The target is a CoA-binding domain-containing protein.

Target sequence: MSKKTLVIGATENTARYANRATRSLLQHGHDVEQIGLKAGTVQGVPIQTGLPDLTDIDTVTMYVGARNQAGYVDYLKKLKPRRVIFNPGAENHDLARQLQQEGIEPIEACTLVMLSIGNY

Starting binder sequence: GEPYYPIEYRTDAGIRRLWFTAREAERALAWLAREYGRPMTLRDFNDFLEPIDQELDADARALDRNR

Predicted complex (target, then binder):
């Protein structure tokens, strides 16, 4: 079952975990949207800059450190995904608490591991 | 429920933990063994998780260096 996923912190650099995550999401049959600081494309999926008006996002996977997450708080509340995954190093307990209050499930996990072991 | 045990990794904010069942850890290690072409230990699993933190905000840091 596809879980439409927004990758925040996307990059064209194939050695980066965020890039590997997009490729793995697509390999596992998920629709993917991408946001990053630099426009680009990963396996046919554009990397958008800024805060594009997206719909029907089931899962957001964070590849942005907590110090740089403040600008996404209101955006995530507006998107209202079912869940937000905080990858290793991206943990943000204050944002997680705010998301929980909005009914959005915060998850501290590695997206690549979840996909690879079937927990996604 | 099924018992969990931690996989620890270092971040800029200190030591963090992800909790896995034994079966989940076995599956993750099996996956990593295929990815890296060798048997993998729990320490290797820690080592896999640590660079994720270091890669966060790499583009932001590159932009700062060019300022």
């Amino acid at each position: 079952m596809s879980k439409k996923t927004l990758v925040i912190g996307a990059t064209e650099n194939t050695a980066r975990y965020a890039n590997r995550a997009t490729r793995s999401l697509l390999q596992h049959g998920h629709d993917v949207e991408q946001i990053g600081l630099k426009a680009g494309t990963v396996q046919g999926v554009p990397i958008q800059t800024g805060l594009p008006d997206l719909t029907d996002i089931d899962t957001v996977t964070m590849y942005v450190g907590a110090r740089n997450q403040a600008g996404y708080v209101d955006y995530l509340k507006k998107l209202k995904p079912r869940r937000v995954i905080f990858n290793p190093g991206a943990e943000n307990h204050d944002l997680a608490r705010q998301l929980q209050q909005e009914g959005i499930e915060p998850i501290e996990a590695c997206t690549l591991v979840m996909l690879s072991i079937g927990n996604y | 429920g099924e018992p969990y045990y931690p996989i620890e990794y270092r971040t800029d904010a200190g030591i963090r933990r992800l909790w896995f069942t034994a079966r989940e850890a076995e599956r993750a290690l099996a996956w990593l063994a295929r990815e890296y072409g060798r048997p993998m230990t729990l320490r290797d699993f820690n080592d896999f998780l640590e660079p994720i933190d270091q890669e966060l905000d790499a583009d932001a840091r590159a932009l700062d260096r060019n300022r």

Every structure and binding effect described here is computed, and none has been measured.

The starting binder is our first parent, the best design so far. Its Arg27 hydrogen-bonds to the target's Ile117 backbone, Leu56 lies against target Tyr63, Gly65, Gly89 and Ala90, and Asp59 forms a salt bridge with target Arg16. What is your verdict on isoleucine in place of both Arg27 and Leu56, with glutamate in place of Asp59: help, hindrance or neither?

Result: A large predicted hindrance, so the parent stays. The variant cannot be placed reliably on the target. Isoleucine cannot make arginine's side-chain hydrogen bond, but no single swap can be blamed.

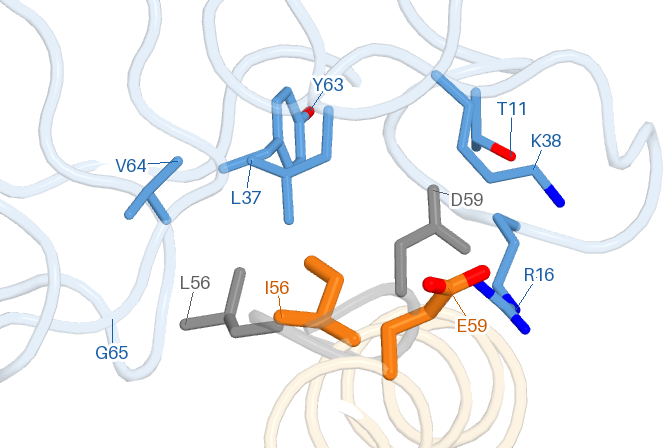
Isoleucine in place of Leu56 and glutamate in place of Asp59, overlaid on the parent's pose near target Arg16 and Tyr63, with old side chains gray, new ones orange and target residues blue. These views use one predicted model apiece and draw its polar contacts as dashes; some don't hold up in repeat predictions, and the text doesn't count them.

Binder Asp57 hydrogen-bonds to the target's Asn68 and Gly65 backbone. Would you expect leucine in place of Asp57 to help?

Result: No, it is predicted to hinder binding and is dropped. The bound arrangement is uncertain, but a hydrocarbon side chain cannot accept those hydrogen bonds, which probably explains the loss.

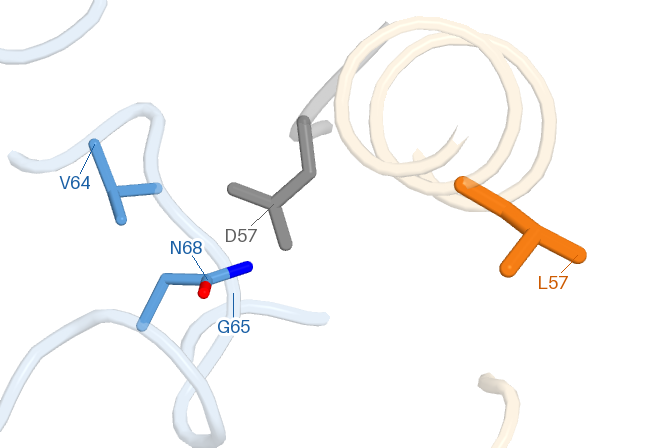
Leucine in place of Asp57, overlaid on the parent's pose near target Gly65 and Asn68.

Imagine serine in place of Glu35, a binder residue that only grazes target Arg20. How would affinity compare with the parent's?

Result: Predicted affinity is far lower, with no dependable pose, and the parent stands. So faint a contact hardly explains this, though attraction between glutamate and arginine can act without close packing.

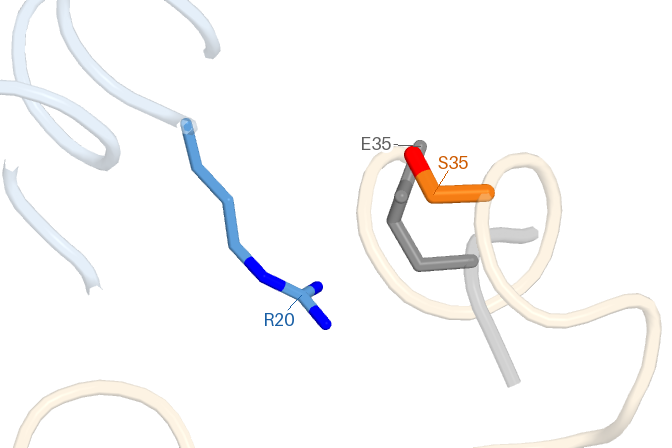
Serine in place of Glu35, with target Arg20.

Binder Phe20 rests against target Val113, while Glu24 meets target Ile117 and hydrogen-bonds to Asn119. Do methionine in place of Phe20, arginine in place of Glu24 and leucine in place of Glu35 help, hinder or neither?

Result: They greatly hinder predicted binding and are discarded. The new contacts are unresolved. Losing an aromatic ring, reversing one charge and removing another could each contribute.

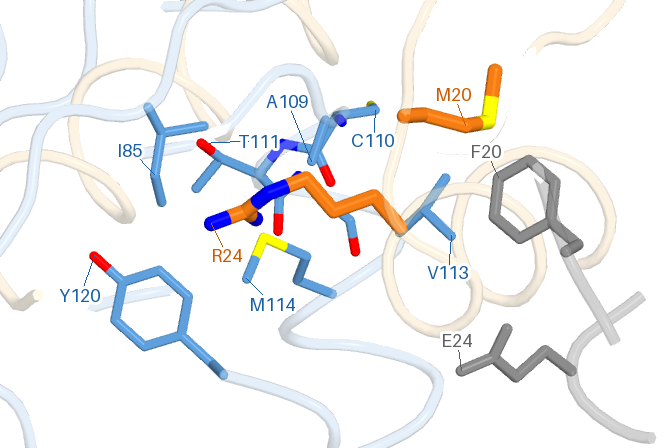
Arginine in place of Glu24 and methionine in place of Phe20, overlaid on the parent's pose near target Val113, Met114 and Tyr120.

Thr11, in a binder loop, touches target Gly89. Should aspartate in place of Thr11 help the binder engage?

Result: No, computed binding is much weaker, with no clear placement, so threonine stays. The added negative charge may be repelled by nearby target Glu91.

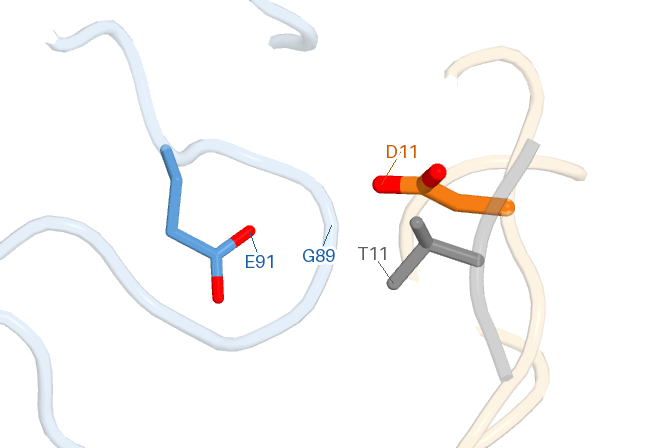
Aspartate in place of Thr11, with target Gly89 and Glu91.

Ala28, in the binder's first helix, just brushes target Val113 and Ile117. Picture leucine in place of Ala28. Where would affinity go?

Result: Far down in the prediction, and alanine remains. No trustworthy pose emerges. Although these neighbours are hydrophobic, there may be room for little more than a methyl group.

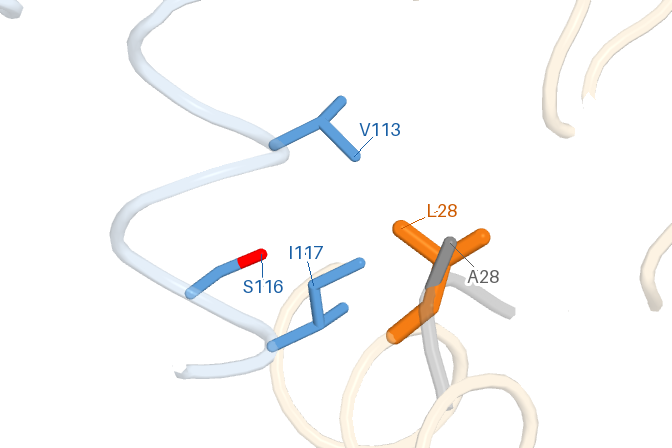
Leucine in place of Ala28, with target Val113, Ser116 and Ile117.

Binder Trp31 covers target Leu112 and hydrogen-bonds to Ser116, and binder Leu49 contacts target Cys110. How would you judge serine in place of Trp31, methionine in place of Leu49 and tyrosine in place of Ala28?

Result: A severe predicted hindrance, not carried forward. Without a settled pose, we can only suspect crowding at position 28 or the loss of tryptophan's broad ring.

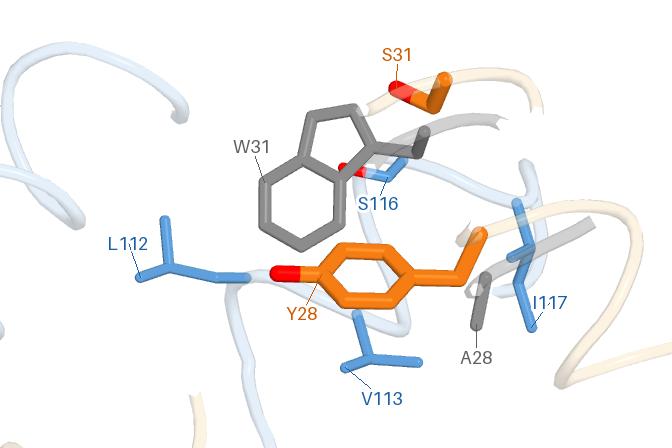
Tyrosine in place of Ala28 and serine in place of Trp31, with target Leu112, Val113, Ser116 and Ile117.

Ile52, in the binder's second helix, nestles among target Tyr17, Tyr63 and Pro88. Would you expect threonine in place of Ile52 to help?

Result: No, modelled binding falls sharply, the placement becomes uncertain, and isoleucine stays. Threonine is similarly branched but smaller and polar, so it probably fills the space between these rings poorly.

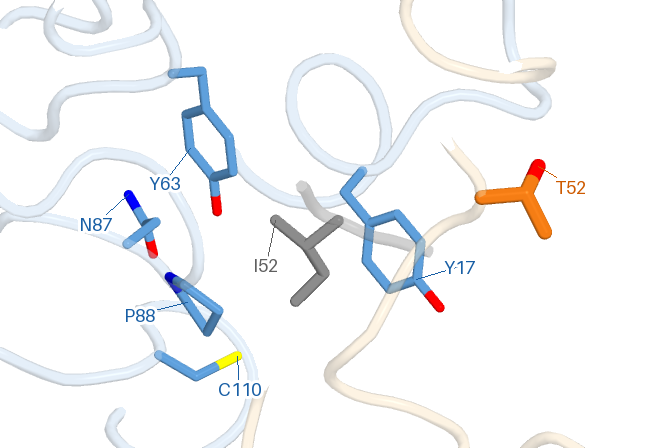
Threonine in place of Ile52, overlaid on the parent's pose near target Tyr17, Tyr63 and Pro88.

Binder Phe48 leans on target Tyr17 and Leu112, and binder Asp53 on target Gly89. Imagine glycine in place of Phe48, histidine in place of Asp53 and tryptophan in place of Glu35. How would affinity compare?

Result: It is predicted to be far lower, leaving the parent unchanged. No reliable structure separates the effects, though glycine removes a large packing surface and may loosen the helix.

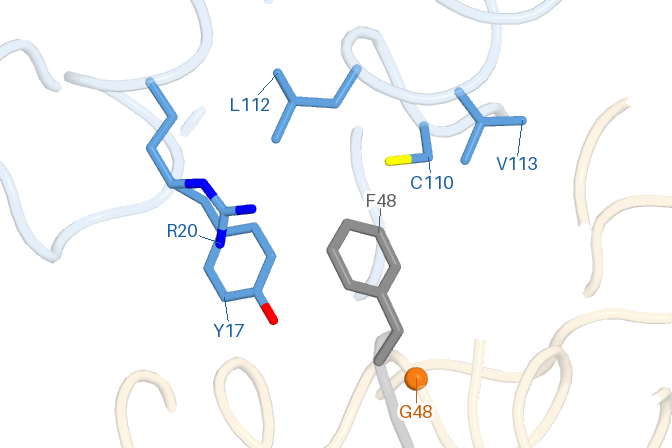
Glycine in place of Phe48, overlaid on the parent's pose near target Tyr17 and Leu112.

Binder Leu56 occupies the target patch around Tyr63, Gly89 and Ala90. Is glutamine in place of Leu56 a help, a hindrance or neither?

Result: A major hindrance to computed binding, so it is set aside. Its contacts cannot be determined, but burying an amide here would plausibly cost hydrogen bonds to water without replacing them.

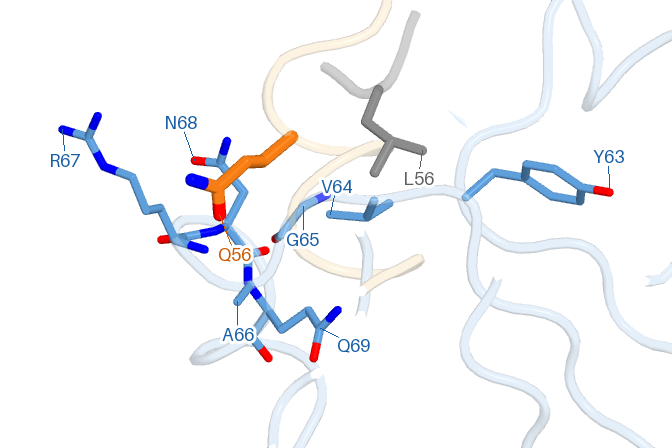
Glutamine in place of Leu56, overlaid on the parent's pose near target Tyr63, Val64 and Gly65.

Binder Asp53 sits against target Gly89. Would alanine in place of Asp53 improve engagement?

Result: Yes, predicted binding improves greatly, and this variant becomes the parent. Ala53 fits against target Pro88. Binder Trp31 and Phe48 now reach target Val113, and binder Glu55 gains a salt bridge with target Arg16. Meanwhile, Phe48 loses its contacts with target Tyr17, and binder Arg27 its hydrogen bond to target Ile117. Removing a charge pressed against the target's loop probably lets the helix settle more comfortably.

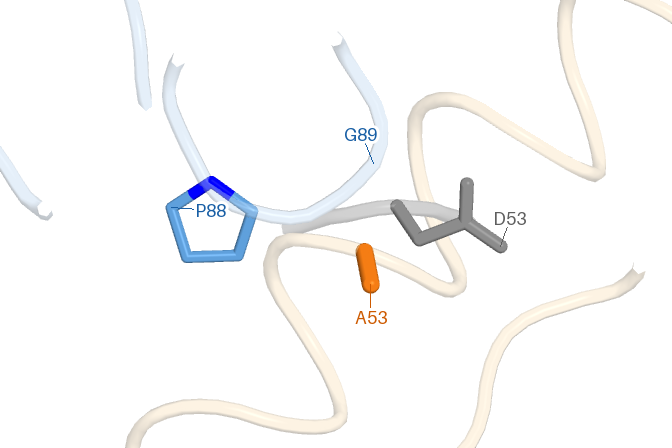
Alanine in place of Asp53, with target Pro88 and Gly89.

Leu18, on the binder's second strand, contacts target Glu108 and Ala109. Suppose we put tyrosine in place of Leu18. What happens to affinity?

Result: Predicted affinity is much lower, so leucine is retained. Tyr18 keeps target Ala109, trades Glu108 for Cys110 and hydrogen-bonds to the latter's backbone. These contacts do not explain the drop, although the ring may be too bulky. An added hydrogen bond need not mean a net gain.

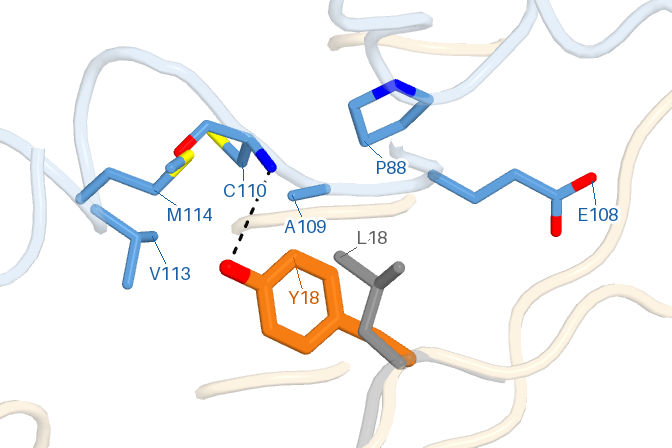
Tyrosine in place of Leu18, with target Glu108, Ala109 and Cys110.

In this parent, Leu56 touches target Tyr63, Val64, Gly65, Gly89 and Ala90. What is your verdict on isoleucine in place of Leu56 alone?

Result: Neither help nor hindrance in the prediction, and the parent stays. Ile56 keeps all those neighbours except Gly65, while binder Leu63 picks up target Leu37 and Asn68. The patch seems to accept either hydrophobic shape.

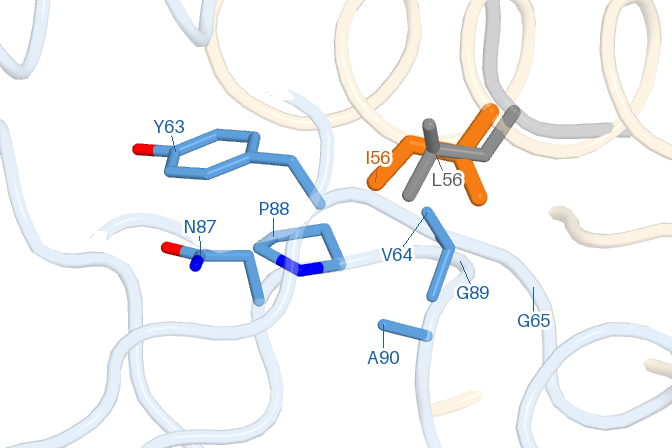
Isoleucine in place of Leu56, with target Tyr63, Val64, Gly89 and Ala90.

Binder Ile52 now lies against target Tyr17 and Pro88, and binder Asp59 still pairs with target Arg16. Would you expect help from methionine in place of Ile52, isoleucine in place of Leu56 and glutamate in place of Asp59?

Result: No, they are predicted to weaken binding and are dropped. Met52 adds target Cys110, Ile56 sits as in the previous step, and Glu59 keeps the salt bridge. Binder Asp12 even gains one with target Arg67, so the contacts offer no clear explanation. Since Ile56 alone is neutral, the greater flexibility of methionine or glutamate may be the cost.

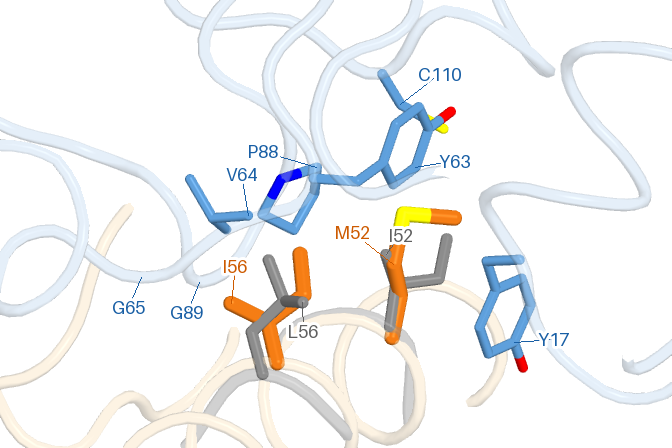
Methionine in place of Ile52 and isoleucine in place of Leu56, with target Tyr17, Tyr63, Pro88 and Cys110.

Binder Phe20 meets target Val113, whereas binder Asn46 has no consistent target partner. Imagine tyrosine in place of Phe20, alanine in place of Asn46 and isoleucine in place of Leu56. How would affinity compare?

Result: Predicted affinity is higher, and all three swaps enter the parent. Tyr20 keeps the Val113 contact, Ala46 still lacks a steady partner, and Ile56 again gives up target Gly65. The contacts leave the gain unexplained. Alanine may stabilize the helix, but this step does not isolate its effect.

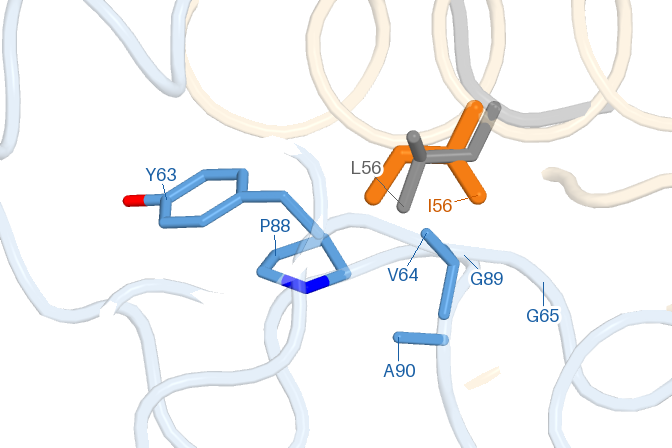
Isoleucine in place of Leu56, with target Tyr63, Val64, Gly65 and Gly89.

Pro51, in the binder's second helix, presses against target Tyr17. Is glycine in place of Pro51 a help, a hindrance or neither?

Result: A predicted help, giving a new parent. Gly51 scarcely reaches Tyr17, but binder Phe48 regains contact with it, and binder Leu49 meets target Pro88. Binder Trp31 and Phe48 let go of target Val113, and Trp31 loses its hydrogen bond to target Ser116. Removing proline's rigid ring may free the helix to seat itself differently.

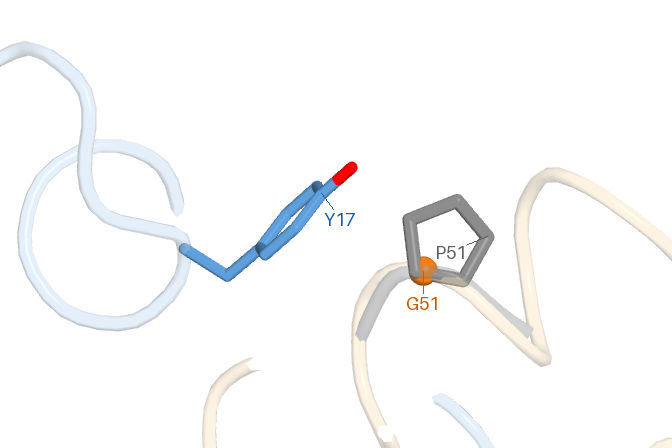
Glycine in place of Pro51, with target Tyr17.

Binder Ile56 now contacts target Tyr63, Val64 and Gly89. Would restoring leucine in place of Ile56 help?

Result: No, modelled engagement seems unaffected, so isoleucine stays. Leu56 exchanges target Val64 for Ala90, again suggesting that hydrophobic character matters more here than branching.

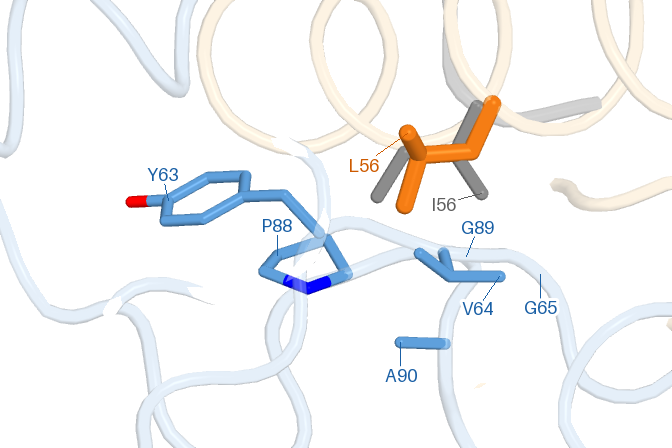
Leucine in place of Ile56, with target Tyr63, Val64, Gly89 and Ala90.

Binder Ala53 touches target Pro88, and their backbones share a hydrogen bond. Imagine glycine in place of Ala53. How would affinity compare?

Result: Predicted affinity is roughly unchanged, and the parent keeps alanine. Gly53 loses the packing but preserves the hydrogen bond. Alanine's earlier benefit therefore probably owes more to removing aspartate than to contacts made by its methyl group.

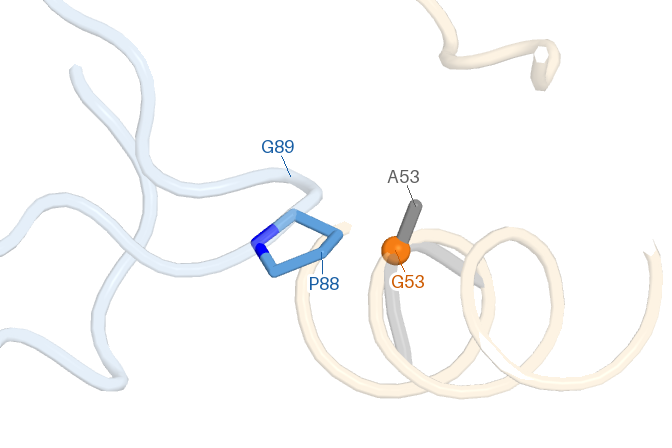
Glycine in place of Ala53, with target Pro88 and Gly89.

The best design in this series carries Tyr20, Ala46, Gly51, Ala53 and Ile56, and is predicted to bind far better than the start.

Its sequence: GEPYYPIEYRTDAGIRRLWYTAREAERALAWLAREYGRPMTLRDFADFLEGIAQEIDADARALDRNR

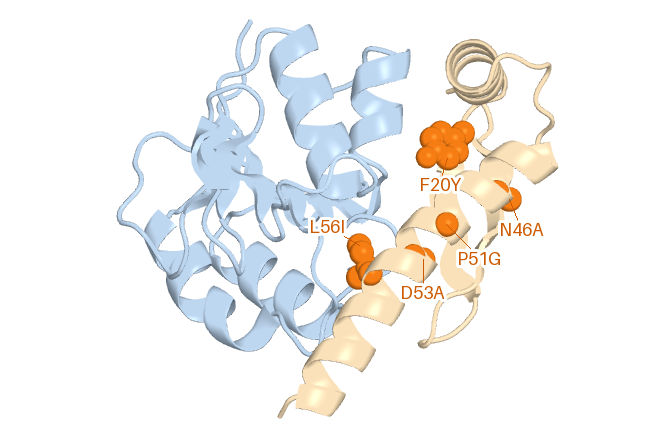
The whole final complex, with the target pale blue, the binder pale orange and side chains that differ from the start as orange spheres.

The predictions favor a binder that lays a largely hydrophobic helix face against target Tyr17, Tyr63 and the loop around Pro88. That means isoleucine at binder position 52, leucine or isoleucine at 56, a small uncharged residue at 53, and glycine over proline at 51. Binder Trp31, Phe45, Phe48, Leu49 and an aromatic residue at 20 extend this surface across target Cys110, Leu112 and Val113, though their separate contributions are untested.

Around that core, the predictions favor keeping binder Asp57 and Glu35, the latter paired with target Arg20 in the final model. That model also pairs binder Glu55 and Asp59 with target Arg16, and binder Asp64 with target Arg67, so acidic side chains appear to suit the rim. The binder choices to avoid, on these predictions, are aspartate at 11 or 53, polar side chains at 52 or 56, and extra bulk at 18 or 28.